Interviewer: Which surface does this nanobody cover on its target, a DUF4280 domain-containing protein from Eubacteriales?

The target sequence is: MEKNIRDGAIIYCTLGTCKSKLIIPKEKNARINGEGQAVISDNVVGVNITNFCSCTRSSPPIPCTPLIILKWQLADKKHKIEGELAILDKCILPCLNGGIIKIEKSGQIKE

The starting binder is: DVQLVESGGGLVQPGGSLRLSCAASESTFKHGIMAWYRQGPGEQRELVAVIASNGVDAYADSVKGRFTISRDNAKNMVYLLMSNLRPEDTAVYYCNRMGGGPWGQGTQVTVSS

Backbone model:
Amino acid sequence: MEKNIRDGAIIYCTLGTCKSKLIIPKEKNARINGEGQAVISDNVVGVNITNFCSCTRSSPPIPCTPLIILKWQLADKKHKIEGELAILDKCILPCLNGGIIKIEKSGQIKE
Amino acid sequence: DVQLVESGGGLVQPGGSLRLSCAASESTFKHGIMAWYRQGPGEQRELVAVIASNGVDAYADSVKGRFTISRDNAKNMVYLLMSNLRPEDTAVYYCNRMGGGPWGQGTQVTVSS
Repeated sequence: MEKNIRDGAIIYCTLGTCKSKLIIPKEKNARINGEGQAVISDNVVGVNITNFCSCTRSSPPIPCTPLIILKWQLADKKHKIEGELAILDKCILPCLNGGIIKIEKSGQIKE
Repeated sequence: DVQLVESGGGLVQPGGSLRLSCAASESTFKHGIMAWYRQGPGEQRELVAVIASNGVDAYADSVKGRFTISRDNAKNMVYLLMSNLRPEDTAVYYCNRMGGGPWGQGTQVTVSS
């Protein structure tokens, strides 16, 4: 079942050592009931994405410094918010350091 | 000098299976997220499947449950096992590192009765 992703969604990196939250700034217009909805351009380090503690691409692990130049991938073309593709729980965000950022929890409450 | 060589395509009946292979250089492969893309006639290239260096994968909805991506890091190989093929899977299939460089020639998959 596909779910739209909201501000505060729990995300993780396949090479990361901790989970993080997806941040949707309040000044964005992509909102439902006052909560920010995530779109594929919500891929900016320091705005939407922070880090995942350490990165296991190295042994021992080194600090996570996400390198993100691609938008969220695998979005459904039919799901748009204000003309931009919405992020769904199936979507992924590649980090060019080798990890895949995935969504664990959508930020939506059951029902 | 980095080369991507796709192979394993062909003509197959609906419901059939094919296994695609991709040979990549060590430098492209080692820490990269590898992916398969496809491009149908007159269409833009679209992402089909991805696989991280530790083997975690993800798929486009159109192929989930039917296609399996895998990688062999020792051989710098990526594979795409395609099952239950449909006519809409007809395309040239390409592999590459995500965010990566030049494309290979691709391998044609044609699903036709």

Designer: It covers a patch of strands and loops. The target's strands supply Pro94, Gly98 and Ile100, and its loops add Thr14, Leu70, Gln73, Leu74 and Lys90. The binder meets them with its three variable loops, CDR1 to CDR3, and part of its framework. Numbering is sequential along each chain, with no antibody scheme. All structures and binding effects here are computed, not measured in a laboratory.

Interviewer: Each mutant is compared with the incumbent, the best design so far. What does A52L in CDR2 do?

Designer: It is expected to be a much weaker binder. The binder's Ala52 rests against the target's Ile100, and with leucine there, the mutant has no reliable placement on the target. The likely reason is that the space fits a methyl group but little more.

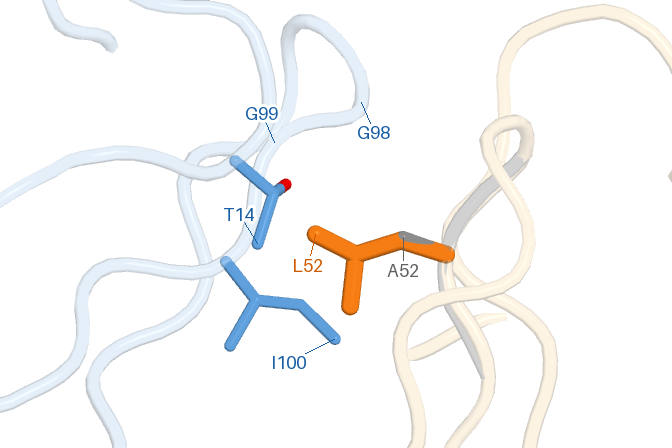
A52L laid onto the earlier design's pose near target Thr14, Gly98, Gly99 and Ile100, with the old side chain gray, the new one orange and target residues blue. Here and below, any dashes link polar atoms that lie close in one sampled model; some don't hold up in repeat predictions, and the text doesn't count them.

Interviewer: What about A52Y together with Y59M, also in CDR2?

Designer: The calculation strongly disfavors the pair. In the incumbent, Ala52 meets the target's Ile100 while Tyr59 only grazes its Leu74. The mutant's binding mode is uncertain. A tyrosine at 52 fits the crowding explanation, though its effect cannot be separated from that of Y59M.

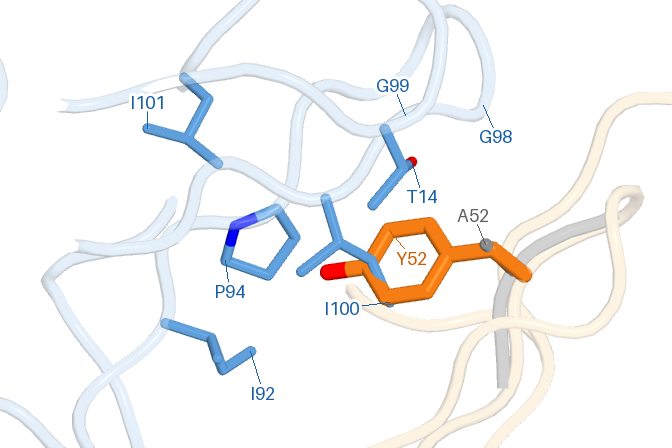
A52Y laid onto the earlier design's pose, near target Thr14, Ile92, Pro94 and Ile100.

Interviewer: How does G99S in CDR3 fare?

Designer: It is predicted to strengthen binding, and becomes the incumbent. The binder's Gly99 merely brushes the target's Leu70 and Leu96, whereas serine settles against Leu96. Over in CDR2, Ser53 gains contact with the target's Gly98, hydrogen bonding to its backbone through both main chain and side chain. Serine is less flexible than glycine, so it may steady CDR3 and help the whole binder seat itself.

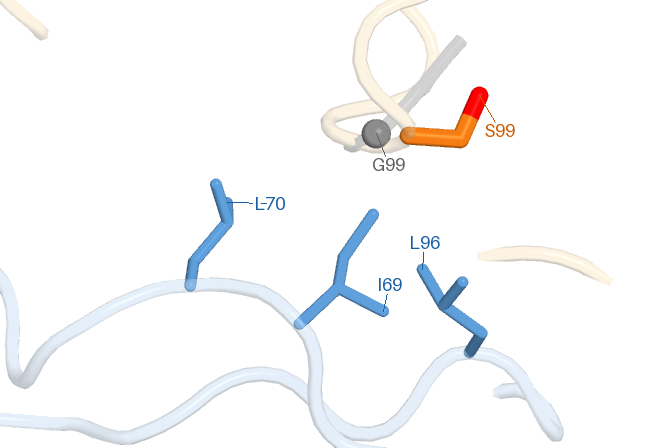
G99S beside target Ile69, Leu70 and Leu96.

Interviewer: And A58D, in CDR2?

Designer: The modelled interface improves, and this swap is carried forward too. Ala58 makes only glancing contact with the target's Leu74, Ile92 and Lys102. Aspartate forms a salt bridge with that lysine, setting a negative charge against a positive one. The binder's Asp57 loses a backbone hydrogen bond to the same lysine, but the charge pair appears to be worth more.

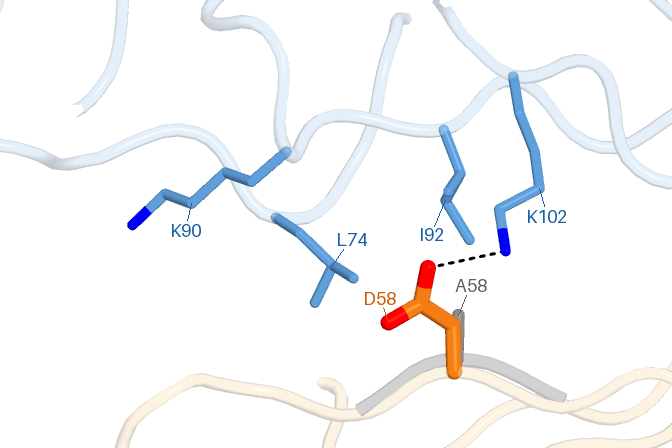
A58D with target Leu74, Lys90, Ile92 and Lys102.

Interviewer: Suppose S53K in CDR2 is combined with M98Y in CDR3.

Designer: The predicted effect is strongly negative. Ser53 holds the backbone of the target's Gly98, and the binder's Met98 lies across the target's Leu70, Gln73 and Pro94. With both replaced, no dependable complex emerges. Lysine lacks serine's short-reach hydroxyl, and a rigid tyrosine ring cannot bend like methionine, so either could be responsible.

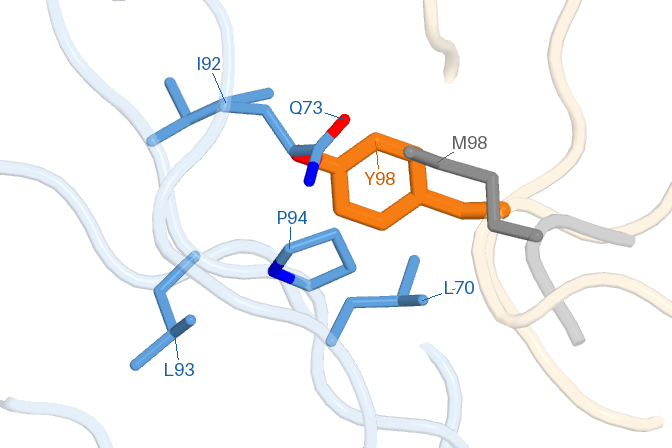
M98Y laid onto the earlier design's pose, near target Leu70, Gln73, Ile92 and Pro94.

Interviewer: What happens with K30R and H31G in CDR1?

Designer: The predicted effect is neutral, so the incumbent stays. Neither lysine nor arginine at 30 keeps a steady hold on the target. Position 31 skims the target's Asn97 and Gly98 whether it is histidine or glycine, which suggests that the histidine ring contributes little.

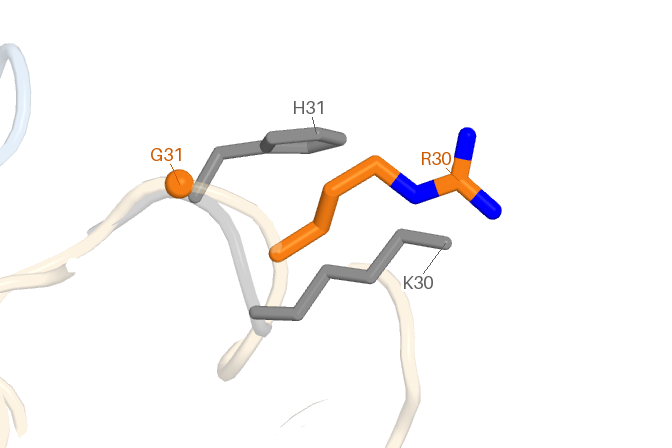
H31G and K30R, with no target residue close enough to draw.

Interviewer: What does M98V do in CDR3?

Designer: The modelled interface deteriorates sharply. Valine still meets the target's Leu70 and Pro94 but no longer reaches Gln73. Elsewhere, Ser53 loses its hydrogen bonds to the target's Gly98, and Ile33 loses contact with the target's Gly99. The binder's Ser99 presses more firmly on Leu96, without making up the difference. Methionine's long, flexible chain seems to set how the binder sits, so being hydrophobic is not enough here.

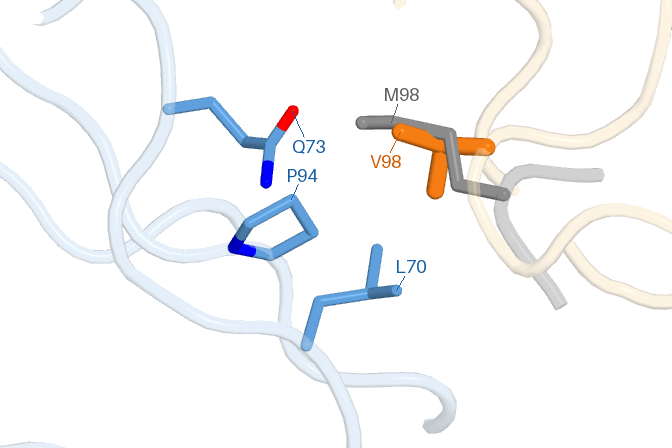
M98V against target Leu70, Gln73 and Pro94.

Interviewer: How about T28P in CDR1?

Designer: Predicted binding is essentially unchanged, and the swap is not kept. Neither threonine nor proline makes lasting contact with the target. Proline restricts the backbone, and this part of the loop apparently tolerates that.

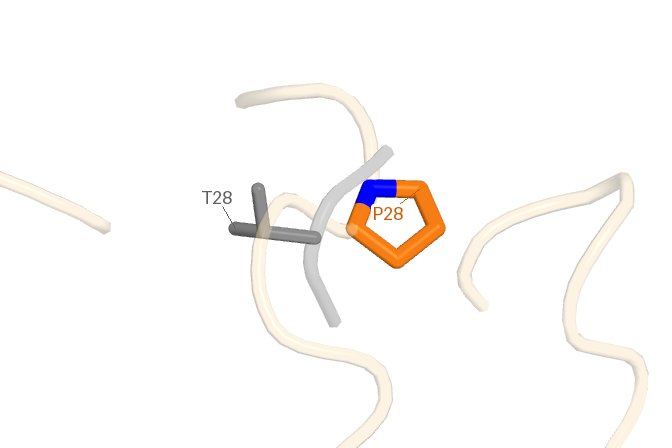
T28P, with no target residue near enough to be shown.

Interviewer: What is the outcome for D58W in CDR2?

Designer: This mutant is expected to be a far weaker binder. Tryptophan leans on the target's Leu74 and Ile92, but gives up the salt bridge to Lys102. Among alanine, aspartate and tryptophan, the calculation prefers the acid. I infer that pairing with the lysine matters more than covering the hydrophobic residues beside it, though the ring's bulk may also be a burden.

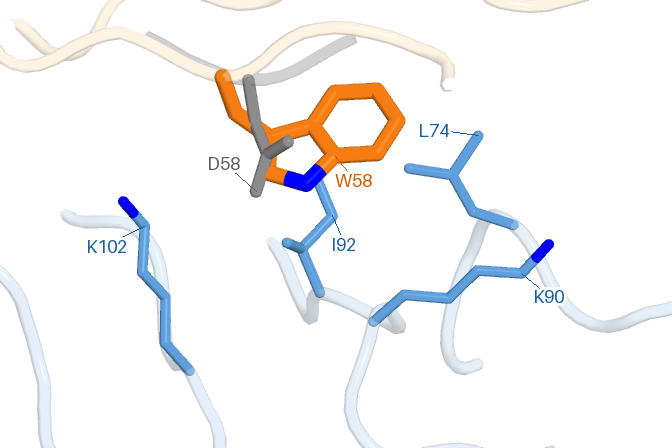
D58W with target Leu74, Lys90, Ile92 and Lys102.

Interviewer: And V50P with N54Y, both in CDR2?

Designer: Together they are predicted to weaken binding greatly. Val50 sits against the target's Ile92 and Ile100, while Asn54 hydrogen bonds to the backbone of its Thr14 and touches Leu15. The mutant cannot be positioned with any certainty. Proline could distort the binder's backbone, and tyrosine replaces a compact amide with a large ring, but neither swap can be singled out.

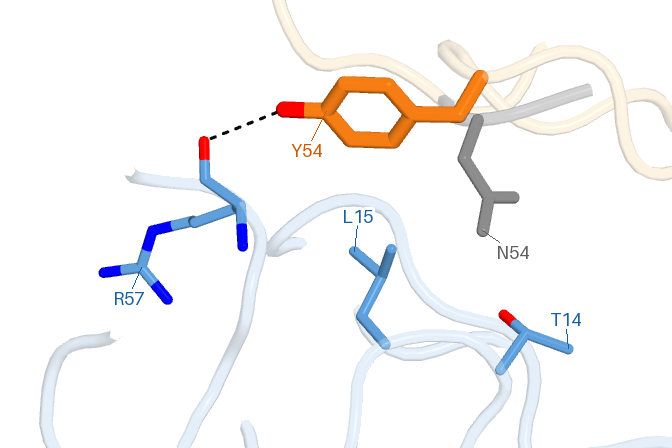
N54Y near target Thr14, Leu15 and Arg57.

Interviewer: What comes of I33Y in CDR1?

Designer: It is heavily disfavored by the calculation. The binder's Ile33 nestles against the target's Pro94, Gly98, Gly99 and Ile100, and with tyrosine the predicted arrangement becomes unreliable. Glycines have no side chains, so a partner can come right up to their backbone. An aromatic ring is probably too large for such a close approach.

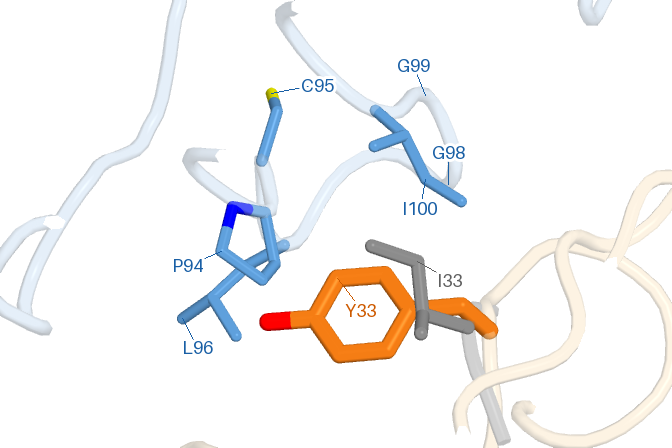
I33Y near target Pro94, Gly98, Gly99 and Ile100.

Interviewer: How does R97Y in CDR3 compare?

Designer: The predicted effect is negative. Neither the binder's arginine nor the tyrosine has a persistent target contact, so the contacts don't explain it. Arg97 might support the loop that presents its neighbor Met98, but that is conjecture.

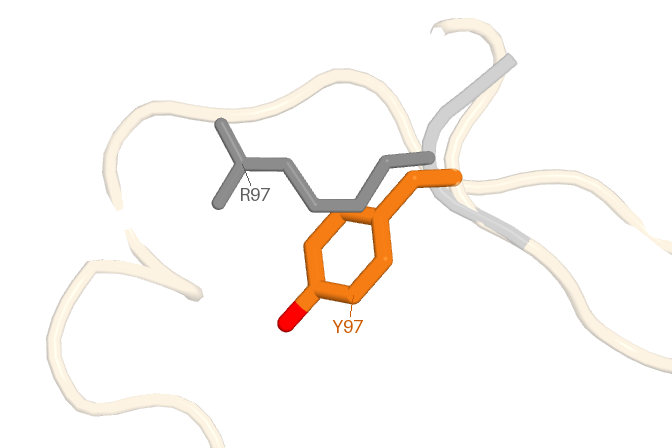
R97Y, with no target residue within drawing range.

Interviewer: What about G32A in CDR1?

Designer: The calculation is indifferent to it, and the incumbent stands. Gly32 has a faint contact with the target's Gly98, and alanine has no consistent contact at all. That light touch seems dispensable.

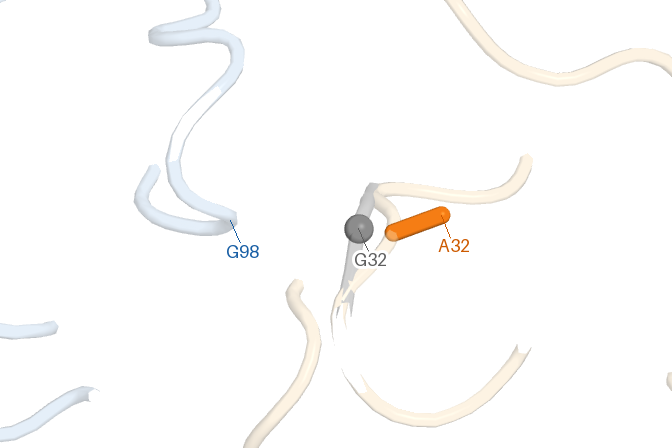
G32A near target Gly98.

Interviewer: What if T28P is paired with F29I in CDR1?

Designer: That mutant is expected to be a stronger binder, and takes over as the incumbent with both swaps. Neither position engages the target steadily, before or after, so the contacts offer no explanation. Since T28P alone is neutral, the gain points to F29I, by itself or in concert with the proline. A smaller hydrophobic residue might change how CDR1 folds against the rest of the binder.

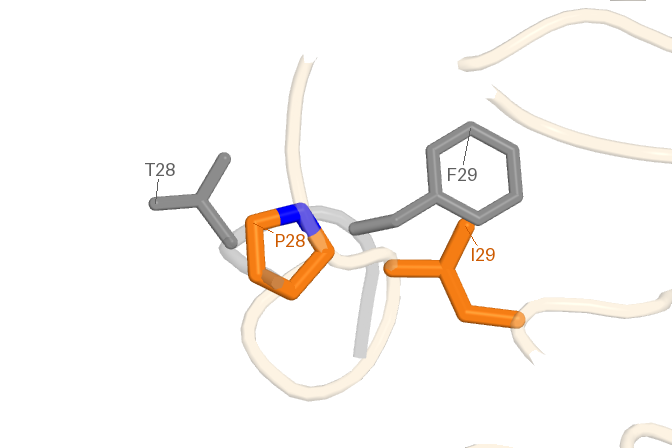
T28P and F29I, with no target residue close enough to appear.

Interviewer: What does S99T do in CDR3?

Designer: The modelled interface holds about level, so serine stays. In this incumbent, the binder's Ser99 only brushes the target's Ile69 and Leu96, and threonine does the same. That suggests the advantage over glycine may owe more to loop shape than to a snug fit against Leu96.

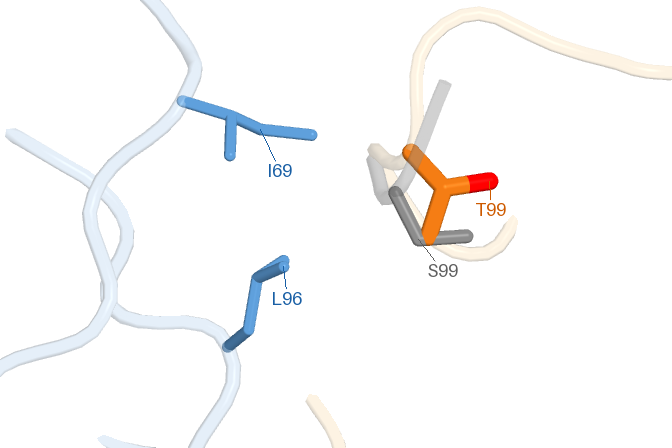
S99T beside target Ile69 and Leu96.

Interviewer: And I33T, in CDR1?

Designer: It is predicted to weaken binding. Threonine hydrogen bonds to the backbone of the target's Gly98 and Gly99 and still lies against Gly98 and Ile100, but it loses isoleucine's contact with Pro94. The binder's His31 gains a backbone hydrogen bond to Gly98, while its Met98 slips off the target's Gln73. The new hydrogen bonds apparently fail to repay the lost nonpolar contact, perhaps because those polar groups must first shed water.

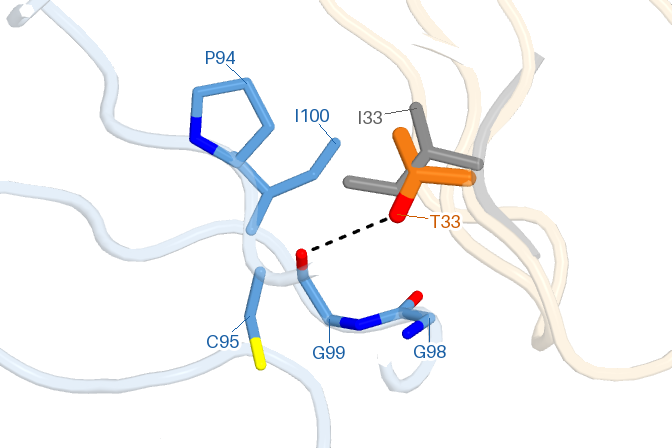
I33T against target Pro94, Gly98, Gly99 and Ile100.

Interviewer: How does I33V fare at that position?

Designer: It is expected to bind about as well as the incumbent, which keeps its isoleucine. Valine preserves the contacts with the target's Pro94, Gly98, Gly99 and Ile100, and His31 again gains the backbone hydrogen bond to Gly98. Valine is shaped much like threonine, with a methyl in place of the hydroxyl, so the comparison suggests that this site prefers a compact, nonpolar side chain.

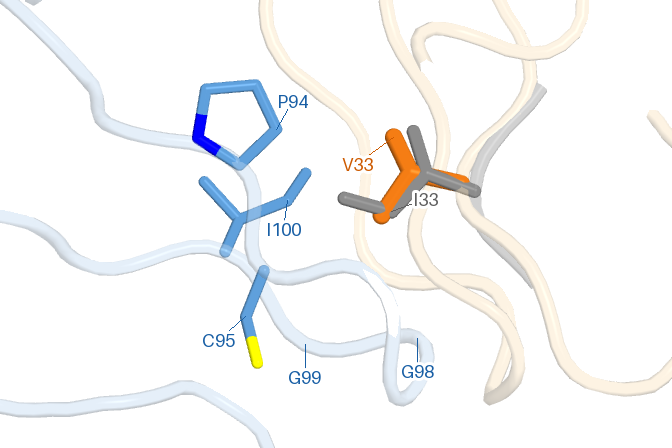
I33V against target Pro94, Gly98, Gly99 and Ile100.

Interviewer: Which design comes out best overall?

Designer: The one carrying T28P, F29I, A58D and G99S. It is expected to be a much stronger binder than the starting design, and its interface is predicted with confidence.

Its sequence is: DVQLVESGGGLVQPGGSLRLSCAASESPIKHGIMAWYRQGPGEQRELVAVIASNGVDDYADSVKGRFTISRDNAKNMVYLLMSNLRPEDTAVYYCNRMSGGPWGQGTQVTVSS

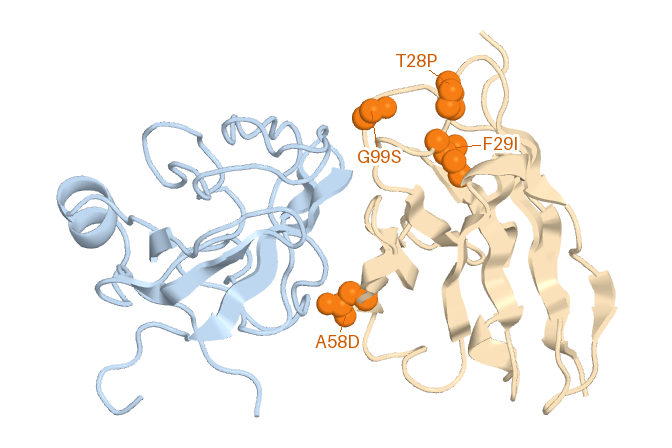
The whole final complex, with the target pale blue, the binder pale orange and the side chains that differ from the start as orange spheres.

Interviewer: So what does this target want from a binder?

Designer: The predictions favor a close, mostly nonpolar fit over the target's strands from Pro94 to Ile100. That means isoleucine or valine at binder position 33, a small residue such as alanine at 52, and methionine at 98 reaching the target's Leu70, Gln73 and Pro94. Around this core, they favor aspartate at 58 for the target's Lys102, and serine or threonine at 99. Away from the interface, they favor keeping Arg97 and the Pro28 and Ile29 pair.

Other binder residues carry the modelled interface without being varied alone. Ser53 and Asn54 hydrogen bond to the target's backbone, while Leu47, Val50 and Val56 add nonpolar contact. Asp61 pairs with the target's Lys90, though it also sits near the like-charged Glu2.

The predictions argue against extra bulk at 33 or 52, a polar threonine at 33, a short valine at 98, and trading the salt bridge at 58 for a large hydrophobic ring.